# A helical minibinder against an outer membrane barrel domain

A tyrosine on a loop of the target lay against several binder side chains at once and also formed hydrogen bonds with the binder's backbone. It belonged to an outer membrane protein beta-barrel domain-containing protein from Leptotrichiaceae, and its partner was a 64-residue minibinder. Every structure and binding outcome described here was computed, and none was measured.

Target sequence: MKKLLLTVAVLAGLTSFSAKISGPKHGLEAGAGVDIVNPTLHVTYYPEWKADINKNFDITFGPKISAIGEVLVGAGGAPKGGAFLVTAGIGADFNVALPNTTNKFYVGLETGGGLGYIKATKTEKTENSETTTTVHGVTYIPIGKIALGGKFSNGFKVAGYTGYGKGIVGLEVGYTF

Starting binder: IEELLEEGIDRLEDRLEELLEELAETDDEEEAEDIKAEIFVVAAFLIILEIFKENYKIYVSRIN

A model of the two together, with the target as the first chain:
């Protein structure tokens, strides 16, 4: 915590880079993944500011607000049903210009959290009986995402990602306007 | 995964300290701007990685 405050203070003290920040642009992002064996879908709105570091490198960053759906398939005695999450977080993409093109390679980081609602059933069997229990509730869900992908000059992006919350692995596309 | 995050954070913290020392020692305005640019990048990376790591700890605690 103390080092994070120092890092934020150093960043705030770098006034020369505020003059290179442009934006925001509006971003929409949608993806599909799996949380172990459970399919996930997510959609995200993100306003995006850009800091131009040099001719080959920029950072795009901002808040992200997401809606996430997950299908609980009931594998291995786990609950079967669905979950829906609304999350808020922050993200940053580290964008590197590709040679002889207007396209960029990027590494994206996202973290945050939100509230998830689960409604599912769990069936337990014994030798002579079978019991079904409904599991439901609202809980805090953390998210994290590391994405690797490409950005195109027309405003589209595509990436594969790993993390938690939006899925352990997945694919996503985005568009900024 | 947690061990990789901690190692990455430690390396970035070390790099940030080096950059702050270099900035304090430089007299050249052009070189100082290059150093400030790298400080911004490293600082942004550190902020998000620290929060990502803490959220990962919460995630792991819930699946155990």

That tyrosine was target Tyr164. The binder's second helix ran toward it from a hydrophobic patch around target Ile59 and Phe94, passing Leu109 and Thr111 on the way. Both binder helices also touched the target's N-terminal helix. Each candidate carried one or more replacements in the template, meaning the best design up to that point.

## Around Tyr164 and Thr111

Against the target, the Tyr59Phe candidate was predicted to perform worse than the template. Either ring rested against target Tyr164, so the listed contacts at this position did not explain the decline. Since the replacement removed only a hydroxyl, that polar tip presumably suited the surroundings.

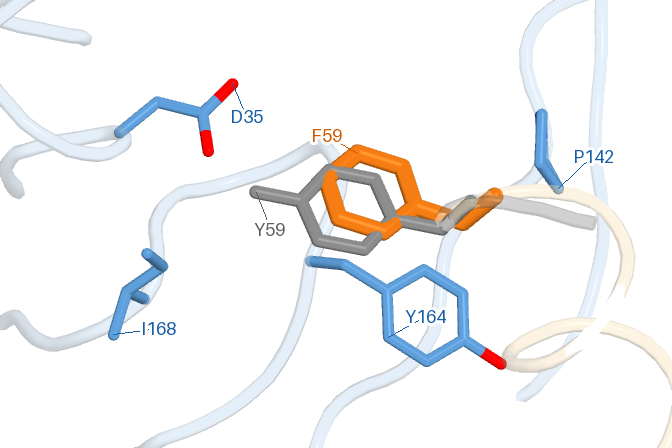
Tyr59Phe, with the old side chain in gray, the new one in orange, and target Asp35, Pro142, Tyr164 and Ile168 in blue. Only one of the repeated predictions is pictured each time, with dashes for its possible hydrogen bonds; a bond that most other predictions lack is treated as absent in the text.

Introducing Ile51Met left predicted binding steady. Isoleucine had touched target Thr111, and the longer, flexible methionine kept that contact while reaching Ile90. The extra reach brought no clear advantage, and the template kept its isoleucine.

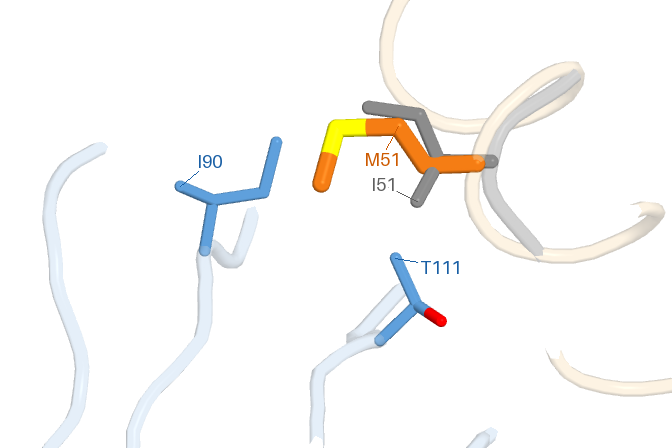
Ile51Met beside target Ile90 and Thr111.

For Ile51Tyr versus the template, the computed verdict was far worse. The binder could no longer be placed reliably, leaving no trustworthy contacts to compare with the old one to target Thr111. A broad, rigid ring may have been harder to accommodate here than a flexible chain.

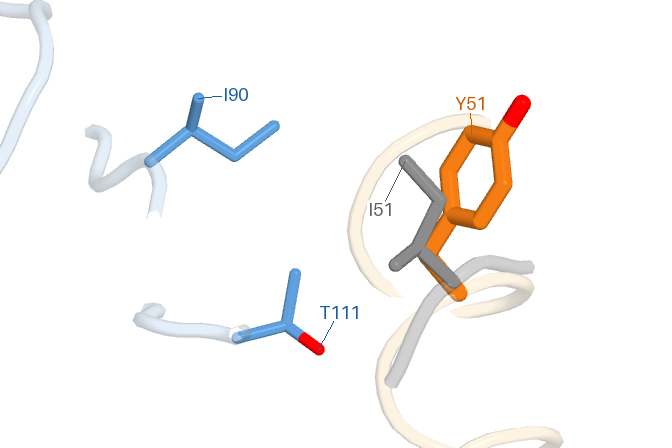
Ile51Tyr with target Ile90 and Thr111.

The candidate combining Leu49Tyr, Glu50Gln and Tyr56Phe was predicted to perform worse than the template. Binder Leu49 had lain against target Leu109, whereas tyrosine found no lasting partner. Gln50 settled against target Leu4, which glutamate had only grazed, and Phe56 preserved both the packing and the backbone hydrogen bond to target Tyr164. Loss of the leucine pairing was a plausible cause, though it was not tested alone.

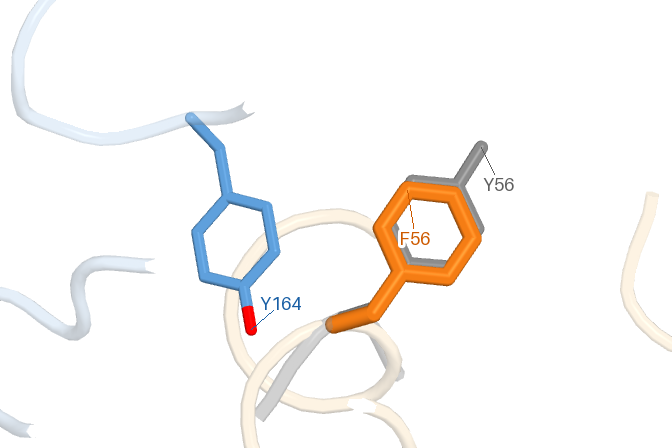
Tyr56Phe next to target Tyr164.

Introducing Val41Phe, Ile51Gln and Asn55His together loosened predicted binding. Phe41 stayed on target Phe57, Ile59 and Phe94 but lost Ile53, and Gln51 scarcely reached target Thr111. His55 kept a hydrogen bond to Thr111 but lacked the asparagine's bond to the target Gly112 backbone and its contact with Pro142. The binder also shifted, so the cost could not be assigned to one replacement.

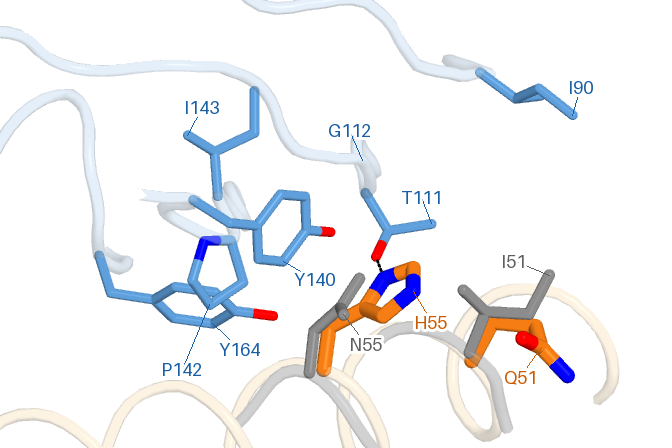
Asn55His and Ile51Gln among target Ile90, Thr111, Gly112, Pro142 and Tyr164.

## The strand surface from Phe61 to Ile146

Set against the template, Ala44Met was computed to be better. Alanine had made no consistent contact with the target, while methionine extended to target Phe61. A flexible thioether chain fits readily against an aromatic ring, and here it probably filled space that a methyl group had left empty. Elsewhere, binder Glu50 gained a contact with target Leu4. This candidate became the template.

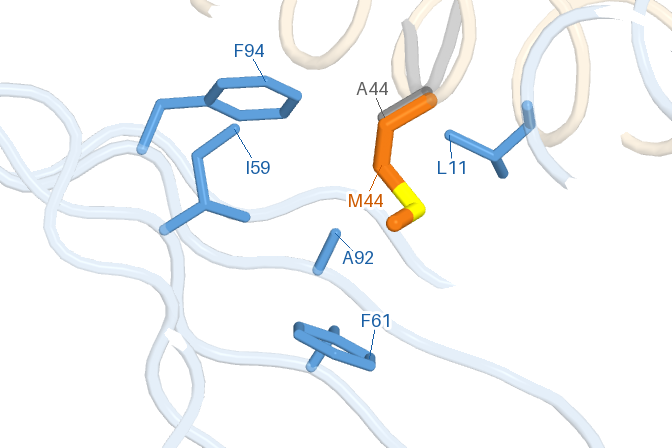
Ala44Met with target Leu11, Ile59, Phe61, Ala92 and Phe94.

The candidate carrying Leu20Phe, Ile51Thr and Phe52Tyr performed worse than the template in the prediction. Binder Leu20 had rested on target Val10, but phenylalanine only brushed Ala9. Thr51 still touched target Thr111, and Tyr52 retained the old ring's contacts while adding a backbone hydrogen bond to Thr111. Farther along, binder Phe40 lost target Ala51, and binder Val41 lost Phe57 and Phe94, suggesting poorer seating on the hydrophobic patch.

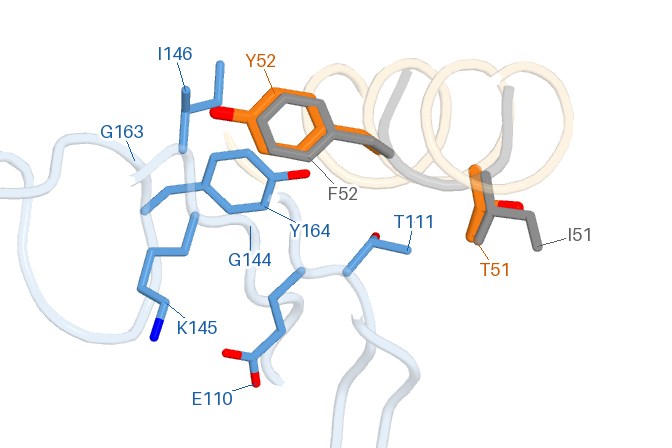
Phe52Tyr and Ile51Thr near target Thr111, Gly144, Lys145, Ile146 and Tyr164.

With Lys36Tyr, Met44Tyr and Ile51Lys introduced, modelled binding became far looser. Tyr36 gave up the lysine's contact with target Leu14 and its hydrogen bond to Ser16, while Lys51 only skimmed target Ile90 and Thr111. Tyr44 kept target Phe61 and added Ala92 and a hydrogen bond to the Gly91 backbone. Richer contacts at one position thus did not ensure a better complex, although the separate effects remained unknown.

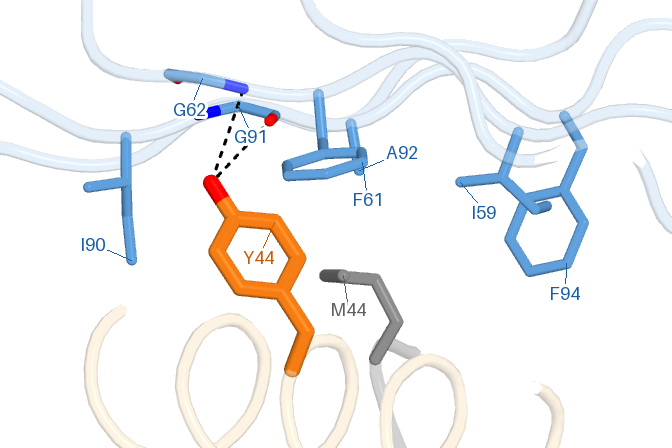
Met44Tyr with target Phe61, Gly91, Ala92 and Phe94.

For Phe45Met versus the template, the computed result was better. Phenylalanine had touched target Phe94 and Leu109, and methionine touched only Phe94, so the contacts alone did not account for the gain. A slimmer, more adaptable side chain may have let the helix sit more comfortably. Met45 joined Met44 in the template.

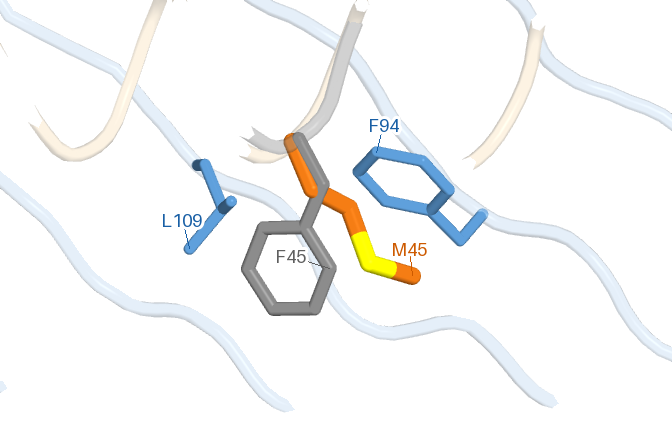
Phe45Met beside target Phe94 and Leu109.

Against the target, the candidate with Ala24Glu, Val41Thr and Phe52Tyr was predicted to outperform the template. Binder position 24 had no regular target partner before or after. Thr41, branched like valine, kept target Phe57, Ile59 and Phe94 while losing Ile53, and binder Met44 gained Phe94. Tyr52 lay where phenylalanine had, across target Thr111, Gly144, Lys145, Ile146 and Tyr164.

No single replacement could be credited, particularly as Phe52Tyr had also appeared in a poorer candidate. All three were carried into the template.

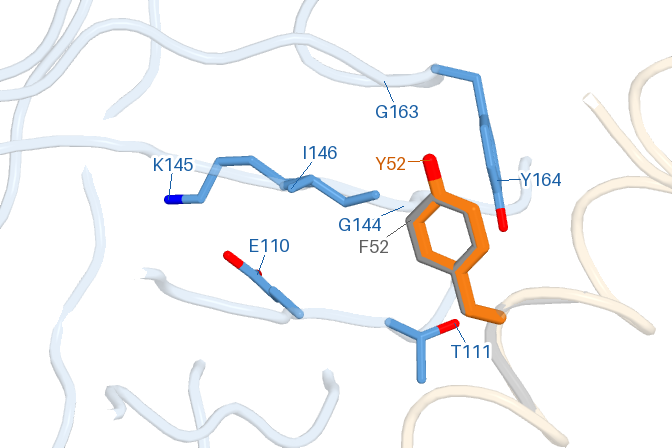
Phe52Tyr among target Thr111, Gly144, Lys145, Ile146 and Tyr164.

Introducing Lys36Arg, Tyr52Glu and Tyr56Gly made predicted binding far looser. Arg36 exchanged the hydrogen bond to target Ser16 for contact with Leu14. Glu52 bonded to the target Glu110 backbone but left Gly144, Lys145 and Ile146. Binder positions 52 and 56 both kept their backbone hydrogen bonds to target Tyr164, yet neither still packed against it. The loss of aromatic surface was a likely contributor, and glycine may also have weakened the helix.

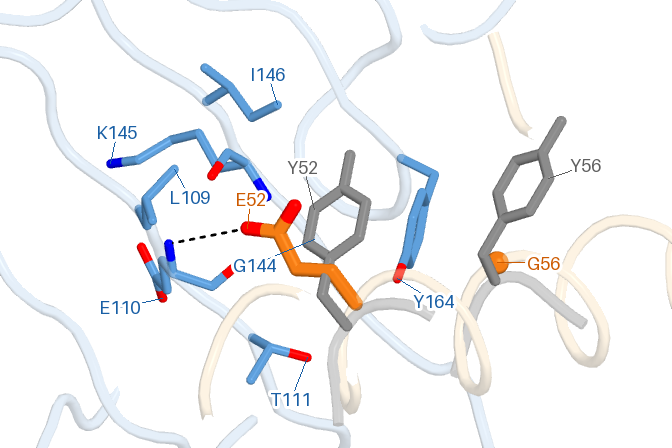
Tyr52Glu and Tyr56Gly with target Glu110, Thr111, Gly144, Ile146 and Tyr164.

## Between Leu4 and Pro142

Compared with the template, Glu50Tyr was computed to be about equivalent. Glutamate had no persistent contact in this template, whereas the ring lay against target Lys3 and Leu4. Added packing at the start of the target's helix apparently mattered little, and the replacement was not kept.

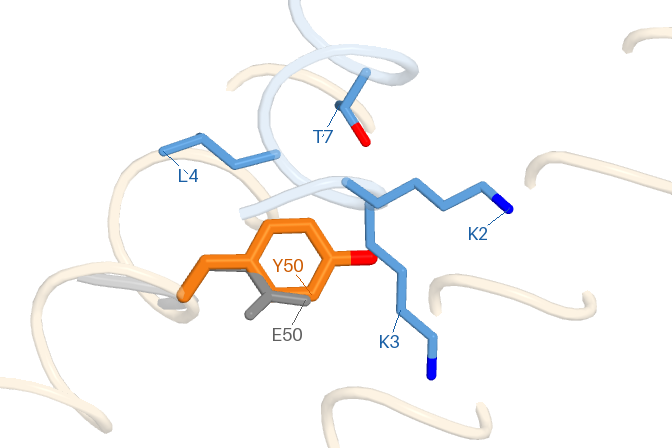
Glu50Tyr near target Lys2, Lys3, Leu4 and Thr7.

The Ile51Arg candidate was predicted to perform on par with the template, which stayed unchanged. Arginine touched target Thr111 as isoleucine had, perhaps through the nonpolar stretch of its side chain. Together with the methionine and tyrosine results, this suggested that position 51 accepted length, and even charge, more readily than an aromatic ring.

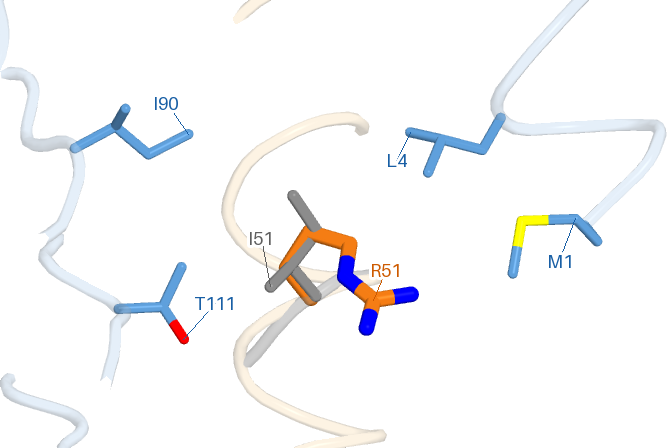
Ile51Arg with target Met1, Leu4, Ile90 and Thr111.

When Lys36Leu, Glu50Gln and Tyr52Pro were introduced, modelled binding was far looser. The binder took up a different pose, with Leu36 on target Gly13 and Phe17 instead of Ser16, and Gln50 on target Tyr164. Pro52 held none of the tyrosine's contacts. Proline lacks the amide hydrogen needed within a helix, so it may have distorted the backbone as well as removing the ring, though its effect was not isolated.

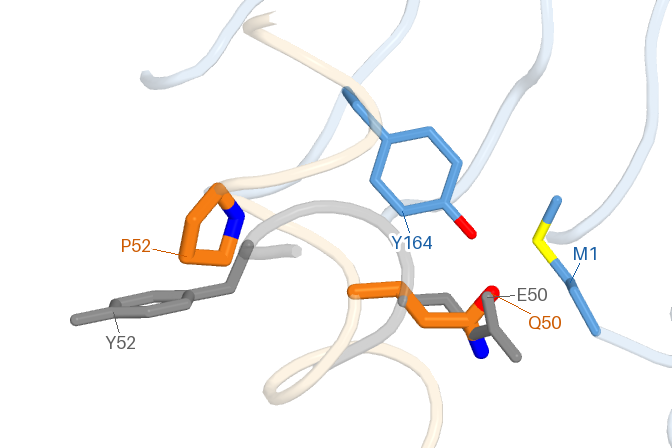
Tyr52Pro and Glu50Gln with target Met1 and Tyr164, the old binder laid onto the new pose.

For Leu23Val, Asn55Met and Arg62Val versus the template, the computed verdict was worse. Binder position 23 had no stable target contact in either form. Met55 still lay against target Pro142 and Tyr164 but lost the asparagine's hydrogen bonds to Thr111, Tyr140 and the Gly112 backbone. Val62 lost both the arginine's packing on target Tyr140 and its bond to that residue's backbone. Removal of this polar network was the likeliest explanation, with the shares of positions 55 and 62 unresolved.

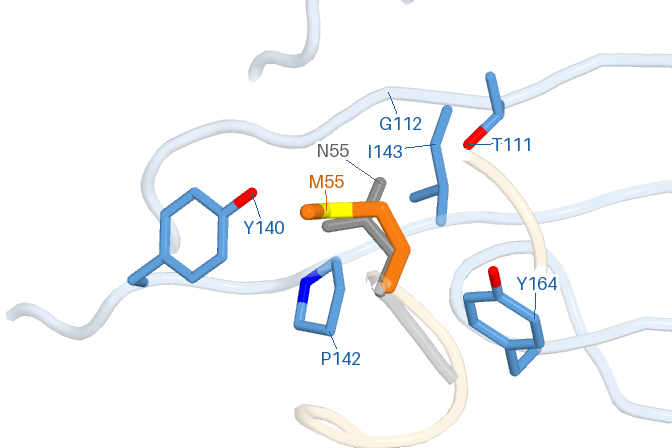
Asn55Met among target Thr111, Gly112, Tyr140, Pro142 and Tyr164.

## Along the target's N-terminal helix

Against the target, the Leu16Gln candidate was predicted to do about as well as the template. Leucine, on the binder's first helix, had only grazed target Ala9, while glutamine formed a hydrogen bond to target Thr7. Such a bond replaces bonds to water, which may explain the lack of net benefit. The template kept its leucine.

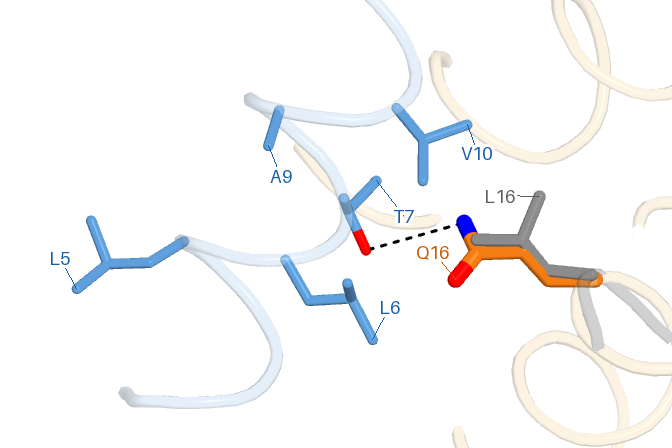
Leu16Gln beside target Leu6, Thr7, Ala9 and Val10.

Introducing Glu50Lys gave steady predicted binding. Lysine leaned on target Leu4, where glutamate had had no firm contact. As neither a ring nor a reversed charge had made a clear difference, binder position 50 appeared permissive, and it remained glutamate.

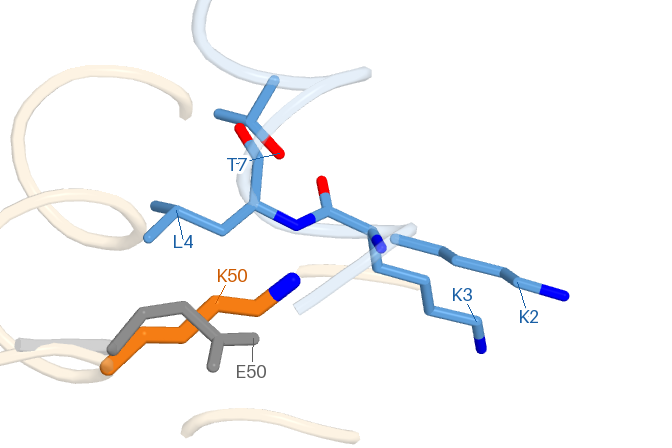
Glu50Lys near target Lys2, Lys3, Leu4 and Thr7.

Set against the template, Glu33Arg was computed to be roughly equivalent. Glutamate had been at the edge of contact with target Ser16, and arginine found no consistent partner. The position seemed too peripheral for its charge to matter, and the replacement was not retained.

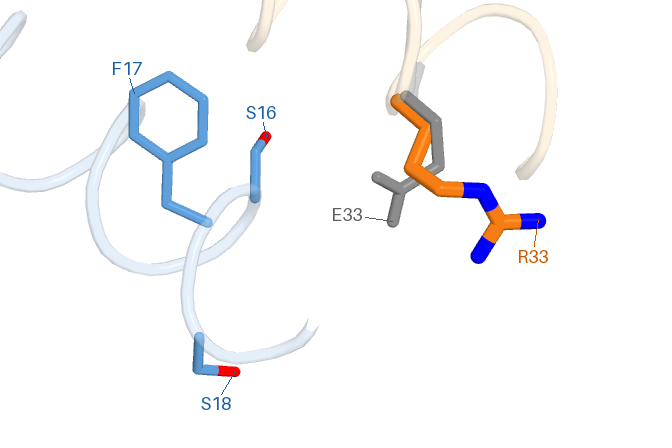
Glu33Arg with target Ser16, Phe17 and Ser18.

## The interface as a whole

The best design carried Ala24Glu, Val41Thr, Ala44Met, Phe45Met and Phe52Tyr. It was predicted to be far better than the starting binder, and its interface was modelled with confidence.

Final binder: IEELLEEGIDRLEDRLEELLEELEETDDEEEAEDIKAEIFTVAMMLIILEIYKENYKIYVSRIN

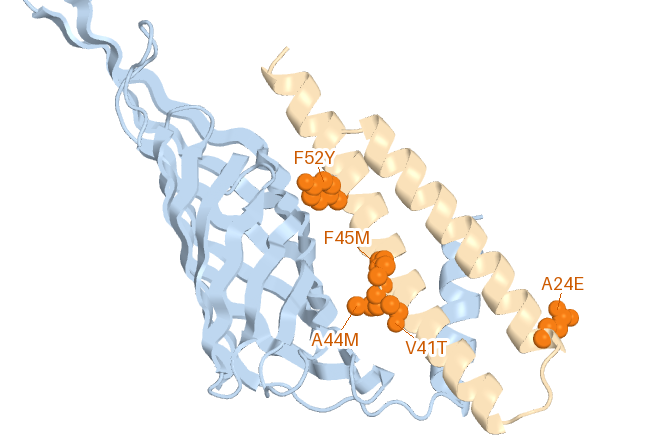
The whole final complex, with the target in pale blue, the binder in pale orange and the side chains that differ from the start as orange spheres.

The predictions favored a long helix with a largely nonpolar face laid across the target's strands. Binder Phe40, Thr41, Ile48 and Leu49 covered the surface around target Ile59, Phe94 and Leu109. The clearest preferences, each shown by a single replacement, were for methionine over alanine at binder position 44, reaching target Phe61, and for methionine over phenylalanine at 45, beside target Phe94.

Toward target Tyr164, the favored designs had aromatic rings at binder positions 52 and 56, and tyrosine rather than phenylalanine at 59. Binder Asn55 and Arg62 supplied hydrogen bonds around target Thr111, Gly112 and Tyr140. The support for positions 49, 52, 55, 56 and 62 came from contacts and combined replacements, and was therefore less certain.

The predictions disfavored tyrosine at binder position 51, as well as combinations that put glutamate or proline at 52, glycine at 56, or nonpolar side chains at 55 and 62. Binder positions 16, 33 and 50 tolerated the single replacements tried, but new contacts from 16 and 50 to the target's N-terminal helix brought no clear predicted gain.